Engineer: A glutamate sits on a helix among methionines at this site on our target, a chemotaxis phosphatase CheX-like domain-containing protein from Micrococcales.

The target is: MQLLSDDVAAIVQEVWSSMLGLDIEPIGETEGVTGQAIAGSVGVTGASDCLIALEMTVDTAKLVGATMFMMGLDEVSMGDVTDAVGELTNMIGGNIKSLLPEPSTLSLPVVAQGEPPTMKVIGGETILAQGFACGDGRVSVTVWNRQVK

The starting binder, a nanobody, is: EVQLVESGGGVVQPGGSLRLSCAASGFTFSSYAMHWVRQAPGKGPEWVSSIFGLRGRTLYADSVKGRFTISRDNSKNTLYLQMNSLRPEDTALYYCARTGRGFIPLNGGELKADYSSQGTLVTVSS

The predicted pose of the binder on its target:
């Protein structure tokens, strides 16, 4: 599997532009976002076997939710935020899947909120972890290869 | 390789109904938000409705709320628009589009779809 950080950066930038009308800038490799965050994850299984996680700071997630669903920031609920992060994870996962060997299937995303610890994937190896800046906010996309286990 | 093929247009009387379909291929349909856009004669494109891939959340232009219903069937890679209570001002070329910015008015209202269909004409006249 030859998934490159530049591929992931291009995918995330296209998704941000196409769905949100926002710019997002890659800022190099990272170990994830810190502080209060929302994370979505999705699996690719079949000819490829990997996990993909999208993490962002809570304020970024609220902006994403408000923007995606055409709401004011003061109107967006955490349910809306959860839905928006799930939709972005699904889109990014689908785009990454399109770069991977077929046949493969994409799982439904799982979305969680909290203070994110260092993400640990039991039995997996980190393939890449790309960080991004969206205004003052931070976003990261991490991909783990599950075939090691 | 991405293809969007729409159907279902035609001539209908005011108050009537039509259902448009858009068949998609060449991409992971369920991973993309899908949109209906219309263009009335002599006017620019107008965003009509959007539906998201994961949970099927929907958005509508004010001009069509309560009359139009967007839906999708991810197992058939097909997008739908049910148009009820049609009015003469709904007369337009209707086309489907994959993921874009612009007509979702988040930052200045510019439509940018990476793929769109050719369009099907809907004429509402007495």
């Amino acid at each position: 599997m030859q998934l490159l950080s530049d591929d992931v950066a291009a995918i995330v930038q296209e998704v941000w532009s196409s769905m949100l009308g926002l710019d997002i800038e890659p800022i190099g490799e990272t170990e994830g976002v810190t502080g209060q965050a929302i994370a979505g994850s999705v699996g690719v299984t079949g000819a490829s076997d990997c996990l993909i996680a999208l993490e962002m700071t809570v304020d970024t997630a609220k902006l994403v939710g408000a923007t995606m669903f055409m709401m004011g920031l003061d109107e967006v609920s955490m349910g809306d935020v959860t839905d928006a992060v799930g939709e972005l994870t699904n889109m990014i996962g689908g785009n990454i899947k399109s770069l991977l060997p077929e046949p493969s299937t994409l799982s439904l995303p799982v979305v969680a909120q909290g203070e994110p610890p260092t993400m640990k994937v039991i039995g997996g190896e980190t393939i890449l972890a790309q960080g991004f800046a969206c205004g003052d906010g931070r976003v990261s996309v991490t991909v783990w290869n599950r075939q090691v286990k | 390789e991405v293809q969007l093929v729409e159907s279902g247009g035609g001539v209908v009387q005011p108050g009537g109904s039509l259902r448009l379909s858009c068949a998609a291929s060449g991409f992971t349909f369920s991973s993309y938000a899908m949109h209906w856009v219309r263009q009335a004669p002599g006017k620019g494109p107008e965003w009509v409705s959007s539906i998201f891939g994961l949970r099927g959340r929907t958005l509508y232009a004010d001009s069509v709320k309560g009359r139009f219903t967007i839906s999708r069937d991810n197992s058939k890679n097909t997008l739908y628009l049910q148009m009820n209570s049609l009015r003469p001002e709904d007369t337009a070329l209707y086309y489907c589009a994959r993921t874009g910015r612009g007509f979702i008015p988040l930052n200045g209202g510019e439509l940018k779809a990476d793929y769109s269909s050719q369009g099907t004409l809907v004429t509402v006249s007495s």

Numbering is sequential along each chain. How should I take the results?

Analyst: Structures and outcomes alike are a prediction model's presumably sensible guesses, not measurements. Changes are always in the binder, and the residues they touch are the target's. Each round modifies, and is compared with, the best design so far, the incumbent.

Engineer: What does Leu54Tyr + Arg101Leu do?

Analyst: Leu54 lies against target Gly86, Glu87, Asn90 and Pro109, while Arg101 grazes Ser17 and Ser18. Predicted affinity increases, and both changes are kept. Tyr54 trades Asn90 for Asp83, and Leu101 has no steady partner. The ring may cover the helix better, though neither change is isolated.

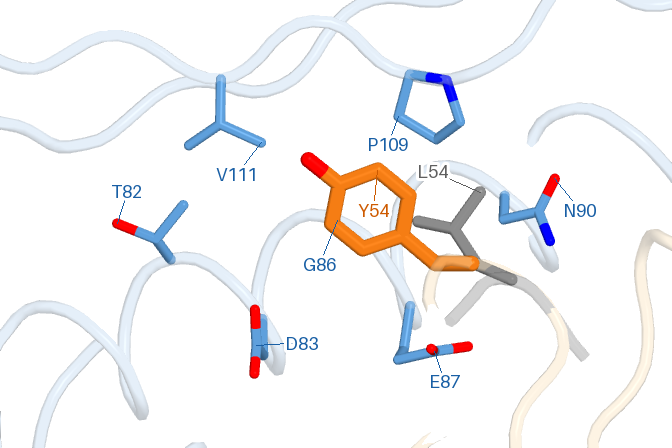
Leu54Tyr, old side chain gray and new orange, with target Thr82, Asp83, Gly86, Glu87, Asn90, Pro109 and Val111 in blue. In every panel, a dashed line is a polar contact in that particular model; some don't hold up in repeat predictions, and the text doesn't count them.

Engineer: And Tyr54Gly + Gly56Asp?

Analyst: Tyr54 covers that helix, and Gly56 brushes target Glu87. Predicted binding is far weaker, with no reliable placement. Losing the ring and adding an acid near a glutamate could both hurt.

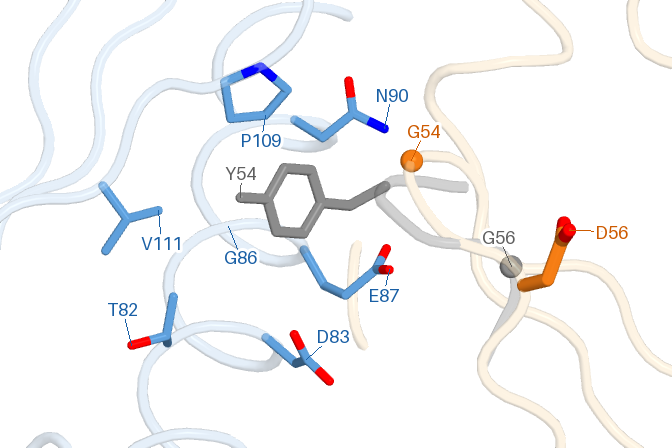
Tyr54Gly + Gly56Asp, overlaid on the earlier pose, with target Thr82, Asp83, Gly86, Glu87, Asn90, Pro109 and Val111.

Engineer: What about Gly100Asp + Pro105Ala?

Analyst: Gly100 lightly touches target Glu14 and Ser18, as Pro105 does Met70. The pair is inferior by the score. Asp100 sits near Glu14, suggesting repulsion, and Ala105 makes no lasting contact.

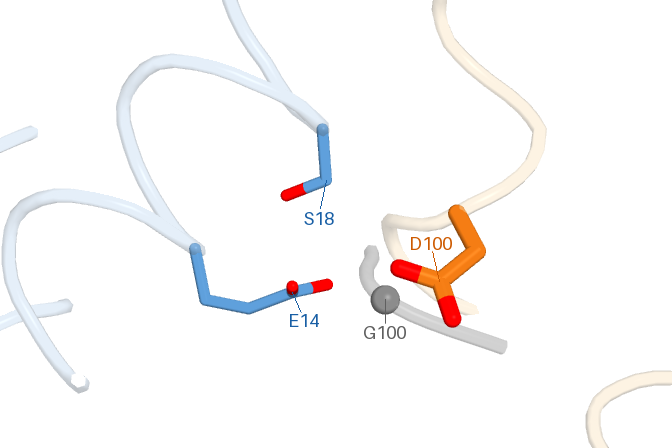
Gly100Asp with target Glu14 and Ser18.

Engineer: How does Phe52Lys + Tyr54Phe fare?

Analyst: Phe52 nestles among target Met19, Met68, Phe69 and Glu87, with Tyr54 along the helix. Predicted affinity decreases sharply, and the pose is uncertain. Burying lysine's charge in a largely oily pocket is probably costly.

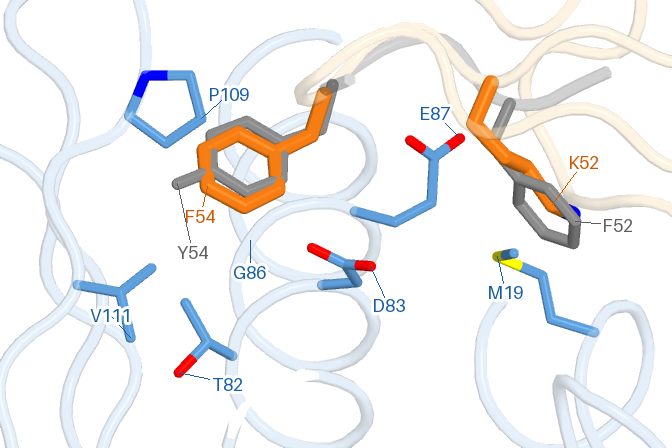
Phe52Lys + Tyr54Phe with target Met19, Thr82, Asp83, Gly86, Glu87, Pro109 and Val111.

Engineer: And Ser31Lys + Phe52Lys?

Analyst: Ser31 skims target Asn90, Met91, Gly94 and Leu106, and Phe52 fills its pocket. This is far inferior by the score, again without a dependable pose. Lys52 is common to both rounds, making it the suspect.

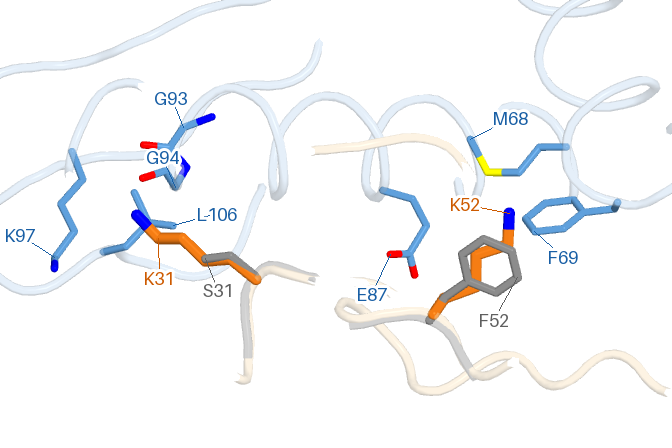
Ser31Lys + Phe52Lys, overlaid on the earlier pose, with target Met68, Phe69, Glu87, Gly93, Gly94, Lys97 and Leu106.

Engineer: What about Ser31Tyr + Phe52Tyr?

Analyst: From those same contacts, predicted binding is stronger, giving a new incumbent. Tyr31 rests on target Gly94 and Leu106. Tyr52 keeps the pocket contacts and hydrogen-bonds to the Met68 backbone. Both plausibly help: glycine leaves room for a ring, and a pocket can accept a hydroxyl that finds a partner.

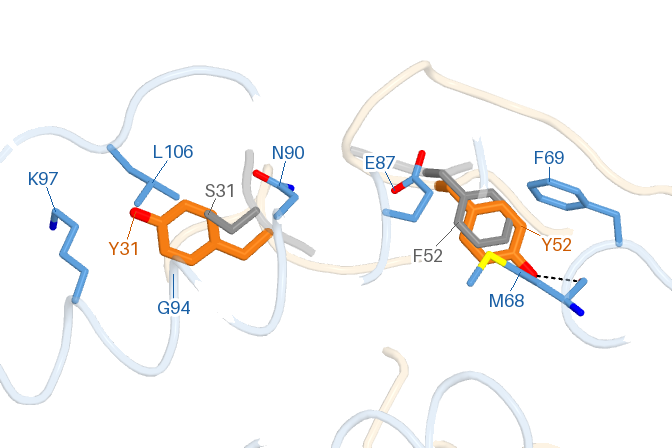
Ser31Tyr + Phe52Tyr with target Met68, Phe69, Glu87, Asn90, Gly94, Lys97 and Leu106.

Engineer: What comes of Tyr32Trp + Gly56Lys?

Analyst: Tyr32 leans on target Met91, while Gly56 has no regular partner. Predicted affinity decreases greatly. Trp32 still meets Met91 and Lys56 grazes Glu87, but binder Ser30 loses its backbone hydrogen bond to target Asn90. The bulkier ring may displace the loop.

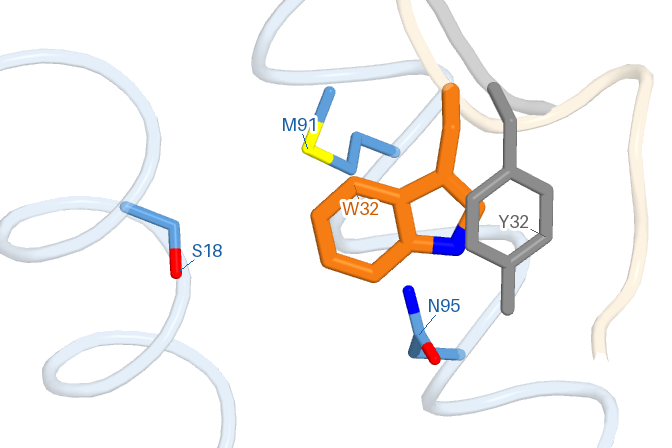
Tyr32Trp with target Ser18, Met91 and Asn95.

Engineer: And Arg57Met + Leu59Phe?

Analyst: Arg57 forms salt bridges with target Asp80 and Asp83 and lies on Phe69; Leu59 touches Phe69 and Met70. Predicted binding is much weaker, and no convincing pose emerges. Methionine cannot pair with the acids, which probably contributes.

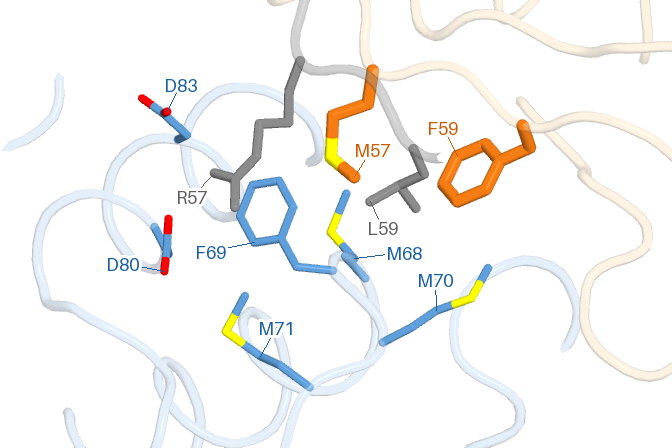
Arg57Met + Leu59Phe with target Met68, Phe69, Met70, Met71, Asp80 and Asp83.

Engineer: How about Ala33Ile + Tyr52Gly?

Analyst: Ala33 just reaches target Met19, and Tyr52 occupies the pocket. By the score, the variant is far inferior. The binder shifts, with Ile33 against Glu87 and Gly52 only grazing it. Isoleucine apparently cannot make up for the missing ring.

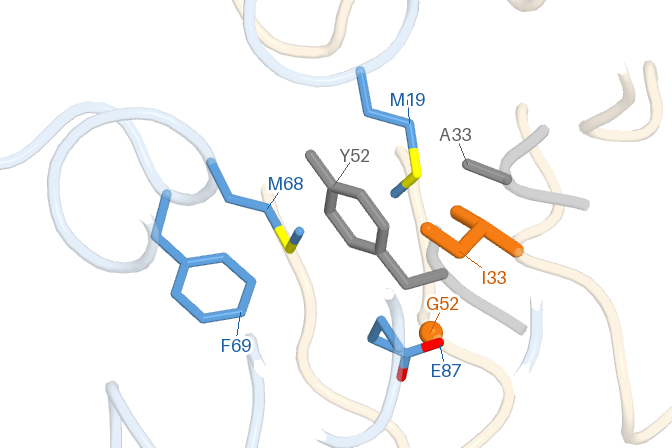
Ala33Ile + Tyr52Gly with target Met19, Met68, Phe69 and Glu87.

Engineer: What does Arg55Lys + Leu59Pro do?

Analyst: Arg55 forms a salt bridge with target Asp83, and Leu59 covers Phe69 and Met70. Predicted affinity decreases steeply, leaving the placement unresolved. Lysine keeps the charge, so proline distorting the binder's strand seems the likelier cause.

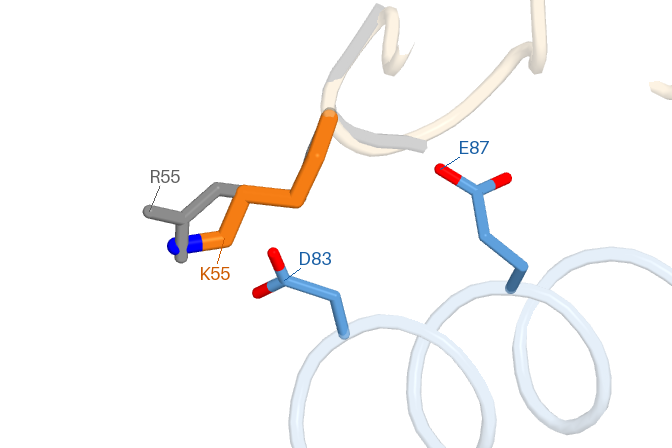
Arg55Lys with target Asp83 and Glu87.

Engineer: And Leu59Gly + Leu101Lys?

Analyst: Leu59 has those same partners, and in this incumbent Leu101 rests against target Glu14. Predicted binding is far weaker. Gly59 loses hold of the target, and Lys101 only skims Ser17 and Ser18. Lost nonpolar packing at either position could explain it.

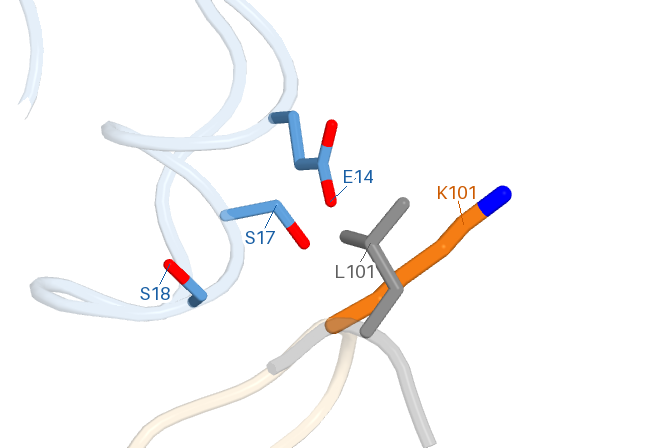
Leu101Lys with target Glu14, Ser17 and Ser18.

Engineer: What about Gly53Ala + Ile104Asn?

Analyst: Gly53 makes a backbone hydrogen bond to target Glu87, while Ile104 has no consistent contact. The pair is superior by the score and becomes the incumbent. Ala53 keeps the bond, and Asn104 brushes Ser17 and Ser18. Binder Tyr54 gains target Thr82, and binder Leu106 gains target Leu20. Alanine may steady its loop, and asparagine may suit an exposed spot.

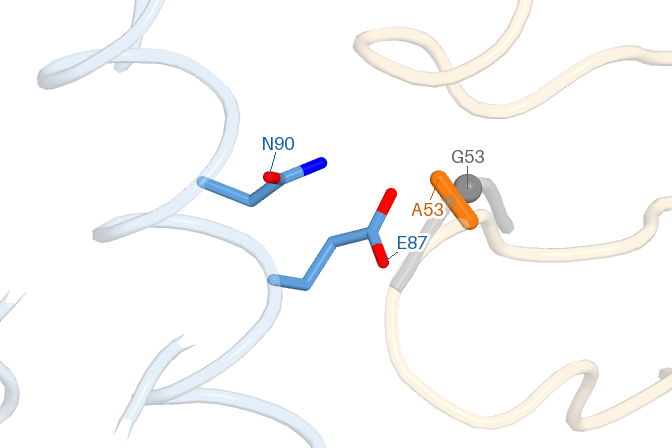
Gly53Ala with target Glu87 and Asn90.

Engineer: How does Arg57Pro + Pro105Leu fare?

Analyst: Arg57 engages target Phe69, Asp80 and Asp83, and Pro105 now sits on Met70. Predicted affinity decreases greatly, with no trustworthy pose. As with methionine at 57, the missing positive charge is a likely factor, and proline may also strain the backbone.

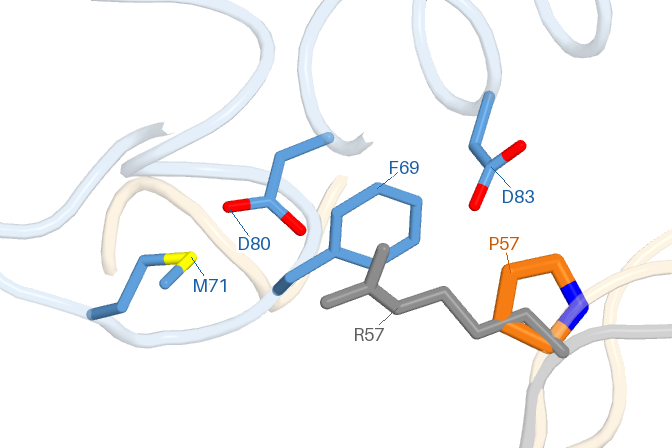
Arg57Pro, overlaid on the earlier pose, with target Phe69, Met71, Asp80 and Asp83.

Engineer: And Ala33Ser + Ala53Gly?

Analyst: Ala33 grazes target Met19 and Glu87, and Ala53 bonds to Glu87 through its backbone. Predicted binding is weaker. Ser33 brushes Met19 and Met91, and Gly53 keeps the bond, but binder Tyr54 loses target Thr82. That contact comes and goes with Ala53, consistent with alanine shaping the loop.

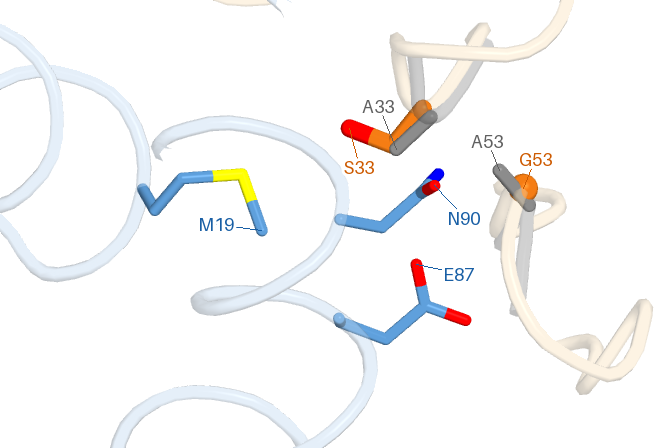
Ala33Ser + Ala53Gly with target Met19, Glu87 and Asn90.

Engineer: What comes of Tyr31Ala + Pro105Glu?

Analyst: Tyr31 covers target Gly94 and Leu106, and Pro105 meets Met70. The result is far inferior by the score. Ala31 only grazes Asn90 and Met91, and Glu105 finds no stable partner. Giving up packing at both edges probably accounts for it.

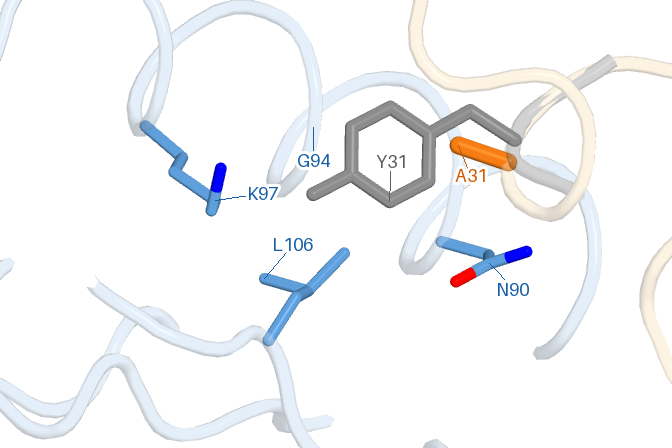
Tyr31Ala with target Asn90, Gly94, Lys97 and Leu106.

Engineer: How about Tyr52Phe + Tyr54Arg?

Analyst: Tyr52 bonds to target Met68 in the pocket, while Tyr54 spans Thr82, Asp83, Gly86, Glu87 and Pro109. Predicted affinity decreases sharply. Phe52 keeps the packing without the bond. Arg54 retains the backbone bond to Glu87 but packs only against Gly86 and Pro109. Despite the nearby acids, a ring seems to suit 54 better than a positive charge.

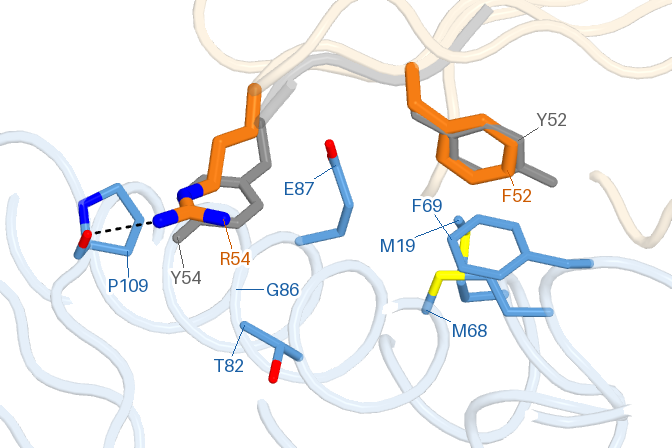
Tyr52Phe + Tyr54Arg with target Met19, Met68, Phe69, Thr82, Gly86, Glu87 and Pro109.

Engineer: And Leu59Ile + Thr99Phe?

Analyst: Leu59 touches target Phe69, and Thr99 fits among Ser18, Met19 and Met91. Predicted binding is much weaker. Ile59 keeps Phe69, but Phe99 loses Met19, while binder Ser30 loses its bond to Asn90 and Tyr54 its packing on Thr82. An oversized ring may be prying the surfaces apart.

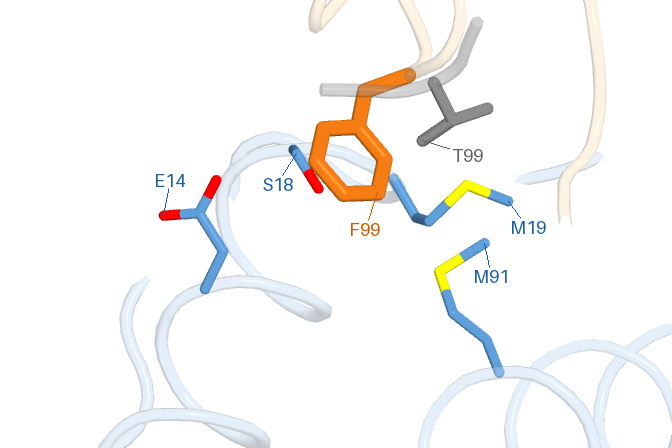
Thr99Phe with target Glu14, Ser18, Met19 and Met91.

Engineer: What does Tyr52Phe + Gly100Asp do?

Analyst: Tyr52 holds the pocket, and Gly100 skims target Ser18. By the score, this is inferior. Phe52 again lacks the Met68 bond, and Asp100 brushes Glu14, Ser18 and Met91. Binder Ser30, Arg57 and Leu106 also lose contacts. Either the missing hydroxyl or the acid near Glu14 could be responsible.

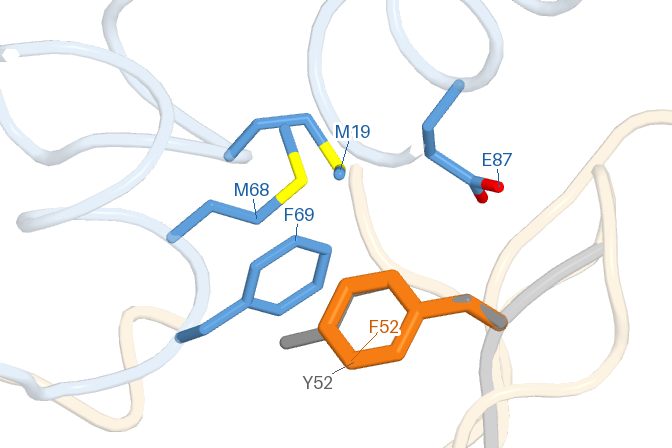
Tyr52Phe with target Met19, Met68, Phe69 and Glu87.

Engineer: Which design is best overall?

Analyst: The one carrying Ser31Tyr + Phe52Tyr + Gly53Ala + Leu54Tyr + Arg101Leu + Ile104Asn. It is far superior to the start by the score, with a confidently predicted interface.

Its sequence is: EVQLVESGGGVVQPGGSLRLSCAASGFTFSYYAMHWVRQAPGKGPEWVSSIYAYRGRTLYADSVKGRFTISRDNSKNTLYLQMNSLRPEDTALYYCARTGLGFNPLNGGELKADYSSQGTLVTVSS

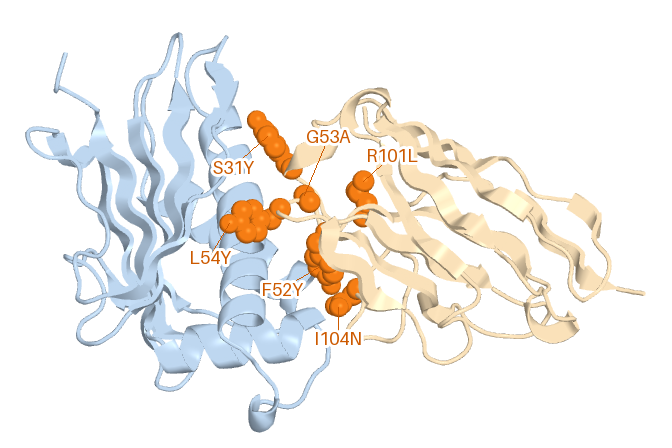
The whole final complex, target pale blue and binder pale orange, with side chains that differ from the start as orange spheres.

Engineer: So what does this target want from a binder?

Analyst: The changes come in pairs, so individual preferences are inferences. The predictions favor tyrosines at binder 52, filling the pocket of target Met19, Met68 and Phe69; at 54, lying along the helix; and at 31, covering target Gly94 and Leu106. Target Glu87 takes backbone hydrogen bonds from binder 53 and 54, with alanine preferred to glycine at 53.

They also favor arginines at 55 and 57 facing the target's aspartates, leucine at 59 against Phe69, proline at 105 against Met70, and a compact threonine at 99. They disfavor lysine or glycine at 52, removing the rings at 31 or 54, an uncharged 57, glycine or proline at 59, extra bulk at 32 or 99, and acids at 56, 100 or 105.